# A minibinder at the surface of a DUF86 protein

We start with a 68-residue minibinder of three helices, set against a largely helical site on a DUF86 domain-containing protein from Pseudomonadota.

Here is the target: MDEFPGDHAEQVKEIYARFGLAIYQAQCLEHGLVNALVMLDLIPNERHKVKSRAQWEGLVDYFMDSKFELTLGKLIKSLSAVAAVPDNLAQDLASALKLRNYLAHHYFRERSEMFVSATGRRKMFDELIEWCDQLSKADDELSFVVAPAAAAAGLTPELQEKLFKELLERAQNSS

And here is the starting design: MSEVEKLIKKLSRQSPEIGKKVLKIIEKYKLSKEDAIILIALAMGANEPEIYEEKKENIKNLWDKINK

The two are predicted to dock like this:
């Protein structure tokens, strides 16, 4: 658990940092939903129909361009239309949608009185940490549901972990 | 795994290239935890077109695996 600073300016900076992080987690979830639709809709329904790499590339462009235009709510609806979504994931996605909309449209306006005091800023800090965890949990649950299809397409968890470790090594050892 | 490493891992899952650039900045400038979090949070939104194009290219490159 991160300690909340005592200095007013650092408290304000920390609140904006955690708000930004909550938005980041919601963006990760949106990308996770696009990935899910690729693995659960595009690949299973179209792989046997394509005859060339060029045809595949055009299909990928068409599919992903259309999904990138969708709102978070529409992405969730699209997932439910193409996959049996476990009840816990469906509930957590619905809650994530409400939370993302609240963060984007209401958060600071409705907390303006809290934001002016150290006690209120501490409550906002704790709240934003909890909401970041909630959004991250939904993304993790989604990844778990998608993992078998991703593995069938060659994207195993082991390969993903290996690629990340190589990225860390290259970034740290680059000269 | 530290919180910053977990966040970079999530970013890199969507875009290895942006994840690498962000990690290099964090290490080069010895960013504090708070500053690293701020950079990571901004990087996805600021680079979304590039992340999106990289994601499309990676899916296109699955051709050899799905064509088996």
């Amino acid at each position: 658990m991160d300690e909340f600073p005592g200095d007013h300016a650092e408290q304000v900076k920390e609140i904006y940092a955690r708000f930004g992080l909550a938005i980041y987690q919601a963006q990760c979830l949106e990308h996770g939903l696009v990935n899910a639709l690729v693995m659960l809709d595009l690949i299973p329904n179209e792989r046997h129909k394509v005859k060339s790499r060029a045809q595949w590339e055009g299909l990928v462009d068409y599919f992903m361009d259309s999904k990138f235009e969708l709102t978070l709510g529409k992405l969730i609806k699209s997932l439910s239309a193409v996959a049996a979504v476990p009840d816990n994931l469906a509930q957590d996605l619905a809650s994530a949608l409400k939370l993302r909309n609240y963060l984007a449209h209401h958060y600071f306006r409705e907390r303006s009185e809290m934001f002016v005091s150290a006690t209120g800023r501490r409550k906002m800090f704790d709240e934003l940490i909890e909401w970041c965890d909630q959004l991250s949990k939904a993304d993790d649950e989604l990844s778990f549901v998608v993992a078998p299809a991703a593995a069938a397409a060659g994207l195993t968890p082991e390969l993903q972990e290996k690629l990340f470790k190589e990225l860390l090594e290259r970034a740290q050892n680059s000269s | 795994m530290s919180e910053v490493e977990k966040l970079i891992k999530k970013l890199s899952r969507q875009s290895p290239e942006i994840g690498k650039k962000v990690l290099k900045i964090i290490e080069k400038y010895k960013l504090s935890k708070e500053d690293a979090i701020i950079l990571i949070a901004l990087a996805m939104g600021a680079n979304e077109p590039e992340i999106y194009e990289e994601k499309k290219e990676n899916i296109k490159n699955l051709w050899d695996k799905i064509n088996k």

Every structure and binding effect we discuss is computed, not measured.

Binder helix 1 lays Leu7 and Leu11 against the target's Tyr24, while helix 2 rests on the target's C-terminal helix. The long helix 3 runs from the charged patch at target Lys13 and Glu14, past target His31, to the surface around target Trp56.

Mutations are always in the binder, and each mutant is built on the best design so far, which we call the template.

## Helix 2 and the length of helix 3

We begin with Glu27Phe, in helix 2, where the glutamate only grazes the target's Ala171 and Gln172. The computed binding call is a large loss. The mutant cannot be placed reliably on the target, and such faint original contacts do not explain why.

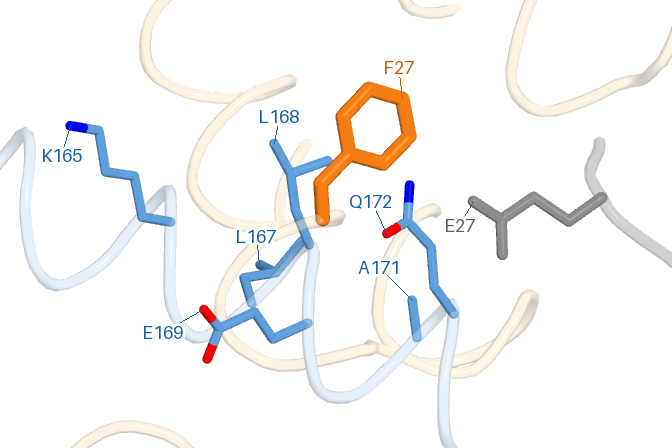
Glu27Phe laid onto the template's pose, with the old side chain gray, the new one orange, and target residues including Ala171 and Gln172 blue. Dashes in these pictures mark polar contacts in a single prediction; only those that persist from model to model count as bonds in the text.

Next come Glu48Pro and Lys55Val, in helix 3. Glu48 hydrogen-bonds to target His31, while Lys55 lies against target His31 and Met64 and hydrogen-bonds to Asn35. With these mutations, predicted affinity falls sharply, and no dependable pose emerges. Proline breaks helical hydrogen bonding and valine is a poor helix former, so the helix may suffer, but we cannot divide the blame.

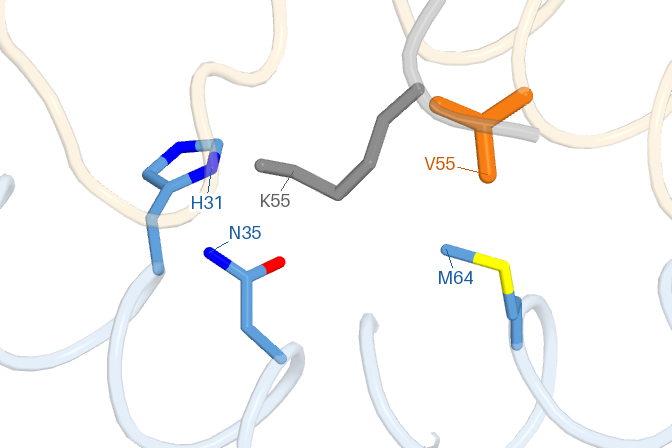
Lys55Val laid onto the template's pose, near target His31, Asn35 and Met64.

Now take Lys10Ser, Glu34Lys, Met44Phe and Lys60Asn. In helix 1, Lys10 forms a salt bridge with target Asp139. In helix 3, Glu34 sits near the target's acidic Glu10 and Glu14, Met44 covers target Tyr24, Gln27, Cys28 and His31, and Lys60 pairs with target Asp61. In the model, this set appears to impair binding severely. Lys34 does pair with target Glu14, and Phe44 keeps most of the methionine's neighbors, but both original salt bridges go and the binder shifts. Those losses plausibly outweigh the new pairing.

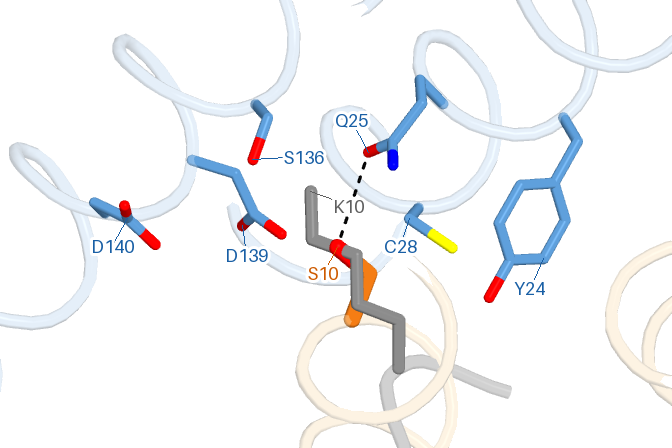
Lys10Ser, with target Tyr24, Gln25, Ser136 and Asp139.

Trp63Phe, near the end of helix 3, shrinks a ring that touches target Val50, Ser52, Arg53 and Trp56. Its predicted affinity trails the template's by a wide margin. There is no trustworthy pose to inspect, but in this template the smaller ring may leave too little of that patch covered.

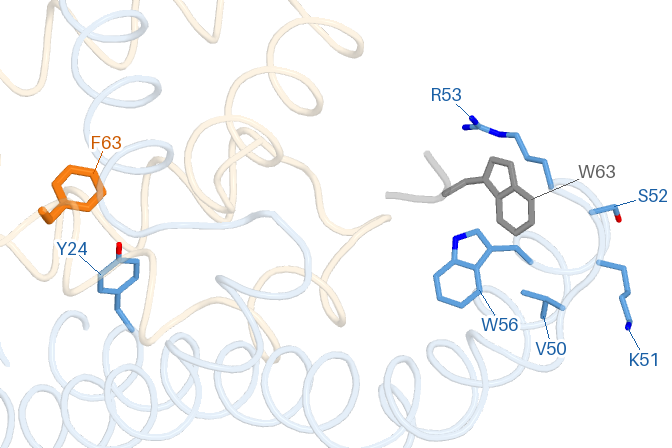
Trp63Phe laid onto the template's pose, beside target Val50, Ser52, Arg53 and Trp56.

Another mutant combines Ser12Met, Glu48Tyr, Lys56Tyr and Ile59Leu. Ser12, in helix 1, touches target Phe164, and Glu48 bonds to target His31. Lys56 pairs with target Asp61 and Asp65, and Ile59 nestles against target Val38, Val60 and Met64. When these mutations are introduced, the predicted complex is far weaker, with no settled pose. Removing a positive charge from beside the aspartates could contribute, although no mutation is tested separately.

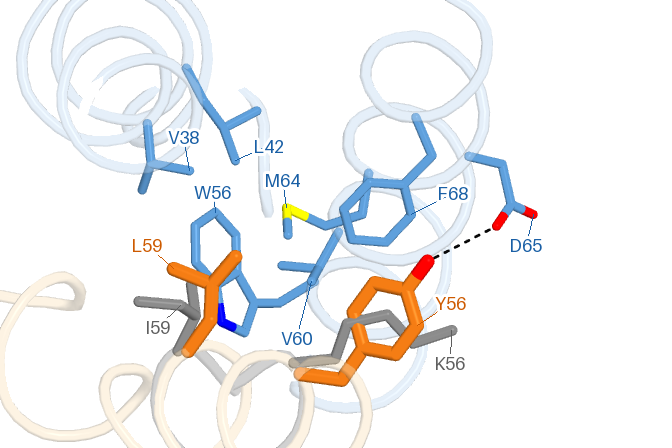
Ile59Leu and Lys56Tyr, with target Val38, Val60, Met64 and Asp65.

Lys60Asn now comes alone. Besides pairing with target Asp61, the lysine stretches along target Glu57 and Val60. Relative to the template, still our starting design, this makes a much poorer predicted binder. Its placement is uncertain, but asparagine is probably too short to preserve the lysine's packing, and it offers this acidic surface no charge.

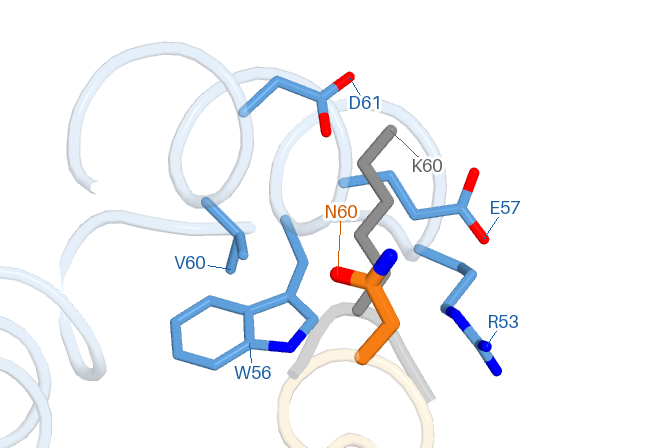
Lys60Asn, with target Glu57, Val60 and Asp61.

## Around the target's Met64 and Phe164

Tyr52Arg changes the middle of helix 3, where the tyrosine contacts target Met64, Asp65 and Phe68 and hydrogen-bonds to the first two. The computed binding call is a gain. Arginine stays against target Phe68 and reaches Glu69 for a salt bridge, so a long chain with a positive tip seems to suit this partly aromatic, partly acidic edge. We carry Arg52 forward.

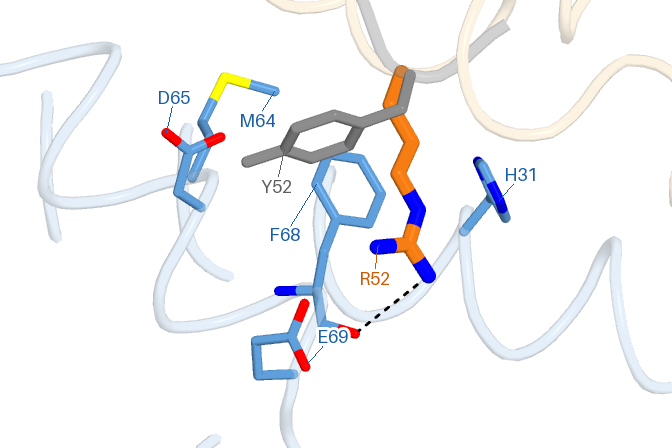
Tyr52Arg, with target Met64, Asp65, Phe68 and Glu69.

To that template we add Lys9Phe and Ile59Trp. Lys9, in helix 1, pairs with target Glu161 and touches Phe164, while Ile59 sits among target Val38, Trp56, Val60 and Met64. Through this pair, predicted affinity rises. Phe9 gives up the salt bridge but stays on target Phe164. Trp59 extends to target Met39, Ile43 and Leu155 and hydrogen-bonds to Asn35. Fuller occupation of a hydrophobic pocket is a likely explanation, though the two mutations share the credit. Both enter the template.

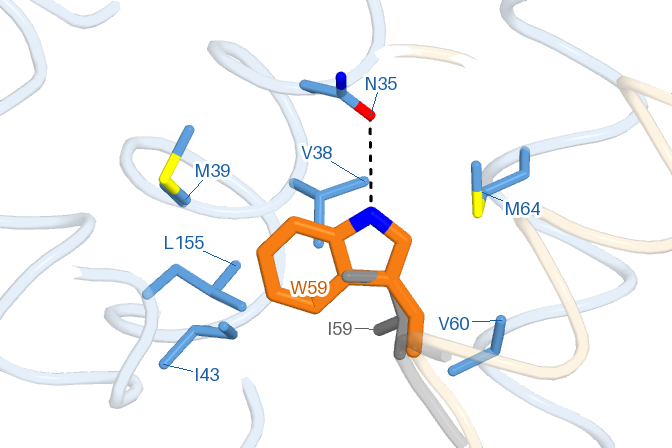
Ile59Trp among target Asn35, Val38, Met39, Ile43, Val60, Met64 and Leu155.

Ile51Leu and Leu62Ile each exchange one isomer for another in helix 3. Ile51 just brushes target His31, and Leu62 rests on target Leu155. The pair appears to impair predicted binding greatly. Leu51 remains peripheral, while Ile62 leaves target Leu155 and only skims Ile43. Binder Met1 and Ile8 also lose target Phe164. Side-chain branching may therefore matter even when hydrophobicity is preserved.

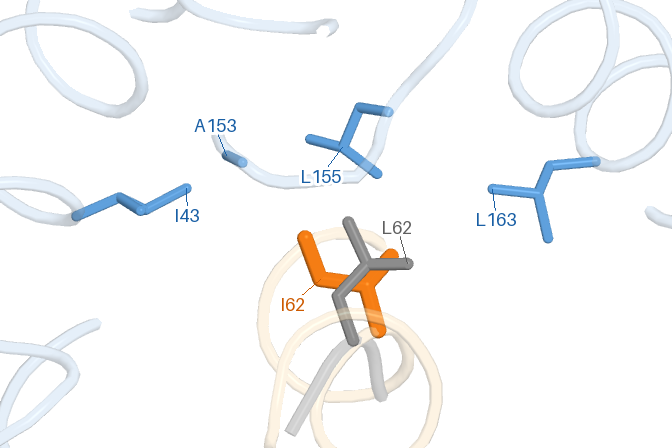
Leu62Ile, with target Ile43, Ala153, Leu155 and Leu163.

## Polar contacts along helices 1 and 3

Consider Lys60Glu with Lys65Asn. Lys60 has its salt bridge to target Asp61, whereas Lys65 hardly reaches target Ala153 and Gly154. The affinity computed for this pair trails the template's. Asn65 is just as loosely engaged. Glu60 keeps the packing but puts a negative charge beside target Glu57 and Asp61, so repulsion is the likely cost.

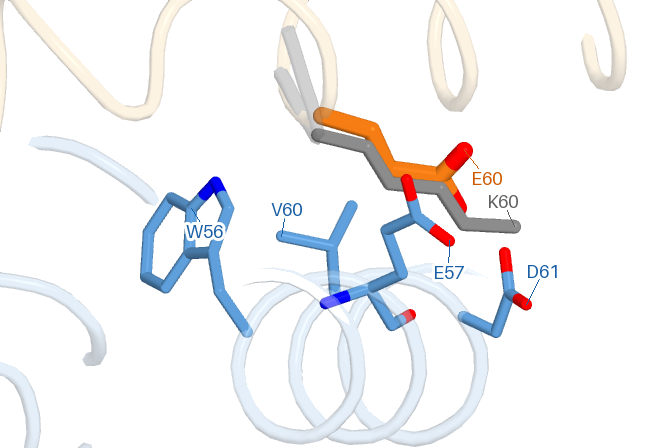
Lys60Glu, with target Trp56, Glu57, Val60 and Asp61.

Glu3Asp, Gln14Lys, Glu27His and Asn61Asp span all three helices. Glu3 pairs with target Arg18, Gln14 touches target His31 and bonds to Asn35, Glu27 lies on target Ala171, and Asn61 bonds to target Arg53. With all four introduced, the modelled complex is much weaker. Asp61 of the binder gains a salt bridge to target Arg53, but Asp3 loses its partner, Lys14 turns toward target Cys28, and His27 finds no lasting contact. The new pairing apparently cannot repay the disruption elsewhere.

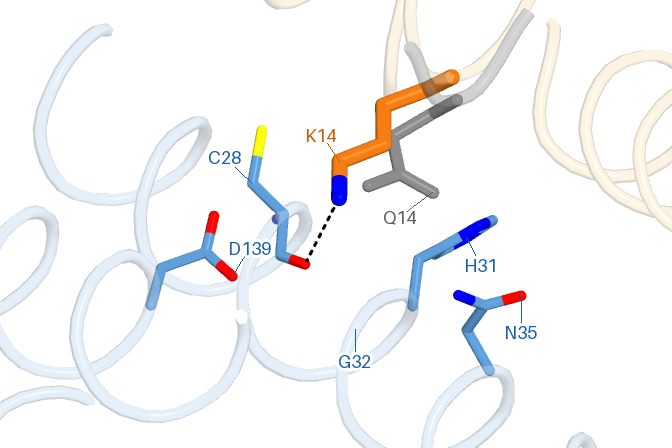
Gln14Lys, with target Cys28, His31 and Asn35.

Next, Phe9Lys and Trp59Ile restore two starting residues, alongside Lys33Glu and Glu34Ser. Phe9 is on target Phe164, and Trp59 occupies its pocket. Lys33 pairs with target Asp2, and Glu34 leans on target Lys13 and Glu14. Relative to the template, we get a poorer predicted binder. Lys9 recovers target Glu161, but Ile59 no longer reaches target Asn35, Met39, Ile43 or Leu155, and Glu33 and Ser34 largely disengage. That fits a preference for a filled pocket, without isolating it.

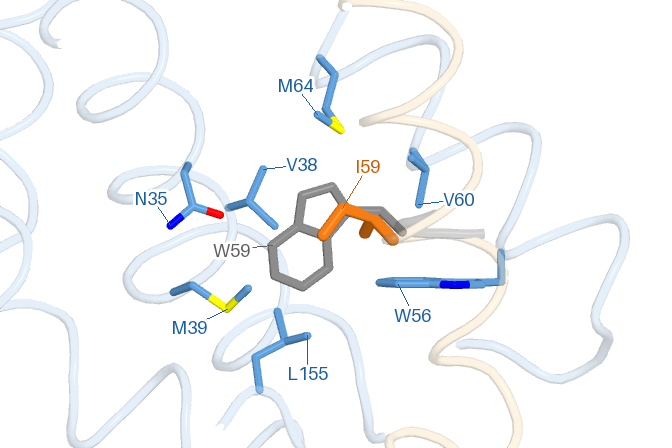
Trp59Ile, with target Asn35, Val38, Met39, Trp56 and Leu155.

We turn to Phe9Gln, Lys10Val, Glu27Met and Lys55Met. Phe9 and Glu27 touch target Phe164 and Ala171, respectively. Lys10 engages target Ser136, Asp139 and Asp140, and Lys55 lies along target His31, Asn35, Met64 and Phe68. The computed call is essentially no change, so the template stays. Gln9 keeps target Phe164 and bonds to Glu161, Val10 meets target Cys28, Met27 meets target Gln172, and Met55 retains most of the lysine's packing. These contacts may offset the lost salt bridges.

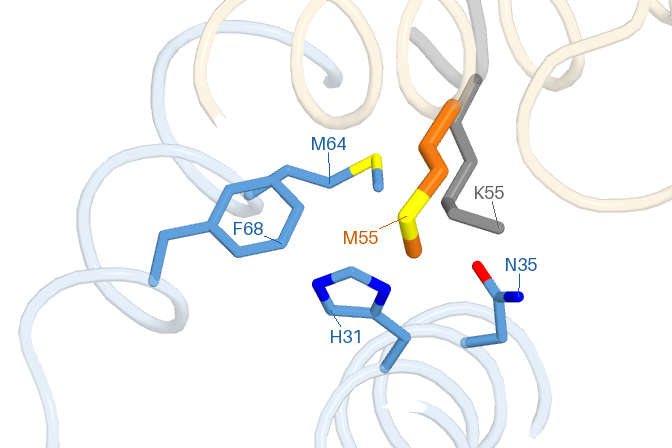
Lys55Met, with target His31, Asn35, Met64 and Phe68.

Arg13Lys and Arg52Asp replace two arginines. Arg13, in helix 1, pairs with target Asp139 and bonds to Ser143, while Arg52 in this template simply rests on target Phe68. By prediction, the pair appears to impair binding heavily. Neither replacement holds a stable contact, and the binder moves. Lysine may lack arginine's hydrogen-bonding reach, and a short aspartate probably fits poorly at an acidic edge; either could be responsible.

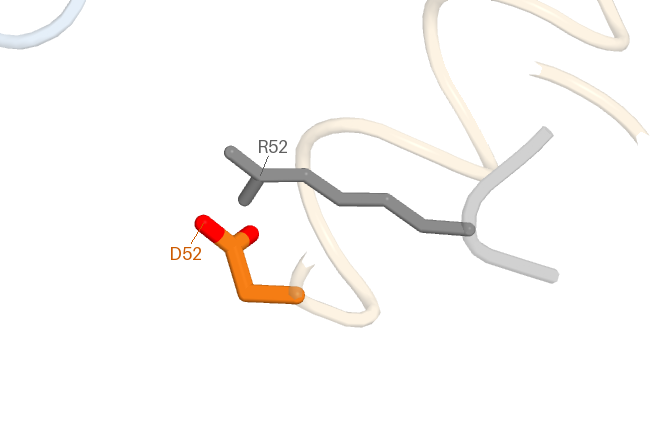
Arg52Asp, with the old binder laid onto the new pose and no target residue near enough to draw.

## The two ends of helix 3

Here we have Ser12Gly, Glu27Lys, Glu34Arg and Leu62Met. Ser12 now only brushes target Phe164 and Leu167, Glu27 touches target Ala171, Glu34 faces target Glu10 and Glu14, and Leu62 sits on target Leu155. The expected affinity roughly equals that of the template, which we keep. Arg34 pairs with both target glutamates but approaches the positive target Lys13. Met62 moves to target Gly154, and Gly12 and Lys27 make only glancing contact. Gains and costs may cancel, with helix-loosening glycine perhaps among the costs.

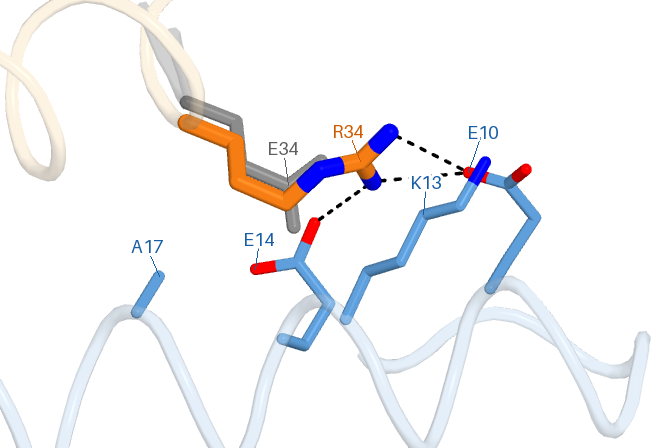
Glu34Arg, with target Glu10, Lys13, Glu14 and Ala17.

Glu34Thr, Lys55Met, Trp63Phe and Asn67Phe all fall in helix 3. Glu34 faces those same glutamates, and Lys55 lies by target His31 and Met64. Trp63 covers target Val50, Ser52, Arg53 and Trp56, while Asn67 scarcely reaches target Arg47 and Val50. When these are introduced, the predicted complex is tighter, and all four join the template.

Thr34 hydrogen-bonds to target Glu14 without the charge clash, and Met55 lies against target His31, Met64 and Phe68. Phe63 gives up target Val50, but Phe67 covers it, along with target Arg47 and Trp56. Recall that Trp63Phe alone brings a large predicted loss in the starting design. A second ring one turn away may compensate, although the other differences prevent a firm conclusion.

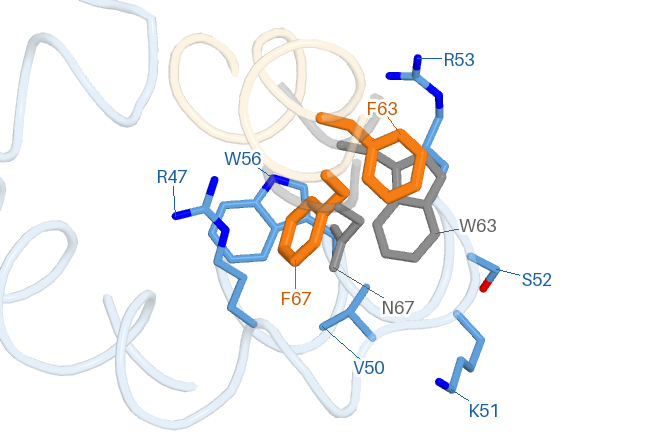
Trp63Phe and Asn67Phe, with target Arg47, Val50, Arg53 and Trp56.

## Helix 1 at the target's Tyr24

Leu11Glu replaces a leucine that lies against target Tyr24 and hydrogen-bonds to it through the backbone. Relative to the template, it makes a poorer predicted binder. Glu11 preserves both interactions, so these contacts alone do not explain the drop. A likely cost is taking a charged group out of water to sit against an aromatic ring. We keep leucine.

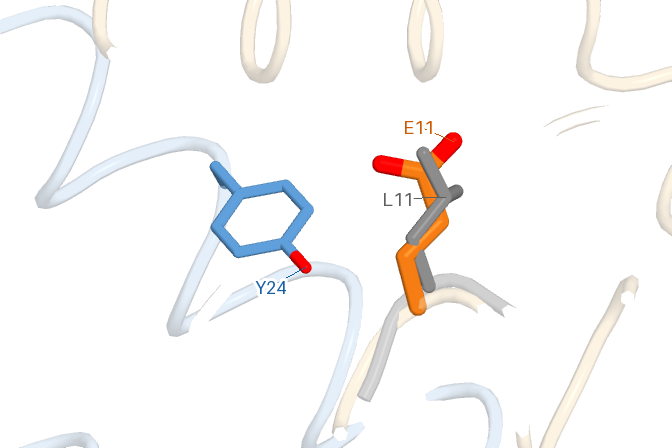
Leu11Glu beside target Tyr24.

## The interface as a whole

The best design carries Lys9Phe, Glu34Thr, Tyr52Arg, Lys55Met, Ile59Trp, Trp63Phe and Asn67Phe. It is predicted to bind far better than the start, with a confidently modelled interface.

Its sequence is: MSEVEKLIFKLSRQSPEIGKKVLKIIEKYKLSKTDAIILIALAMGANEPEIREEMKENWKNLFDKIFK

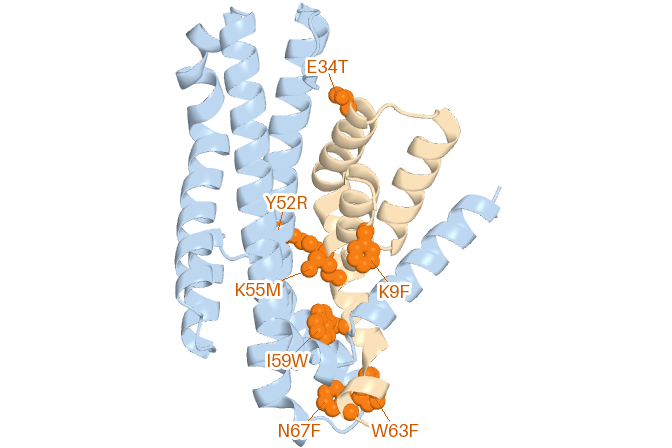
The final complex, with the target pale blue, the binder pale orange, and side chains that differ from the start as orange spheres.

So what does this target want? The predictions favor broad hydrophobic coverage along binder helix 3: tryptophan at 59 in the pocket by target Met39, flanked by Met55 and Leu62, with phenylalanines together at 63 and 67 by target Trp56. On helix 1, they favor Leu11 against target Tyr24, while position 9 appears more permissive. Since most of these residues change in groups, the evidence supports combinations more firmly than individual choices.

Around that core, the predictions favor long, positive side chains toward the target's acidic surface, most clearly binder Arg52 and Lys60. The best design also keeps Lys56, Arg13 and the hydrogen-bonding Glu48, and places a neutral threonine at 34. The predictions argue against acids at binder positions 11, 52 and 60, asparagine at 60, phenylalanine at 27, proline within helix 3, and shrinking the ring at 63 on its own.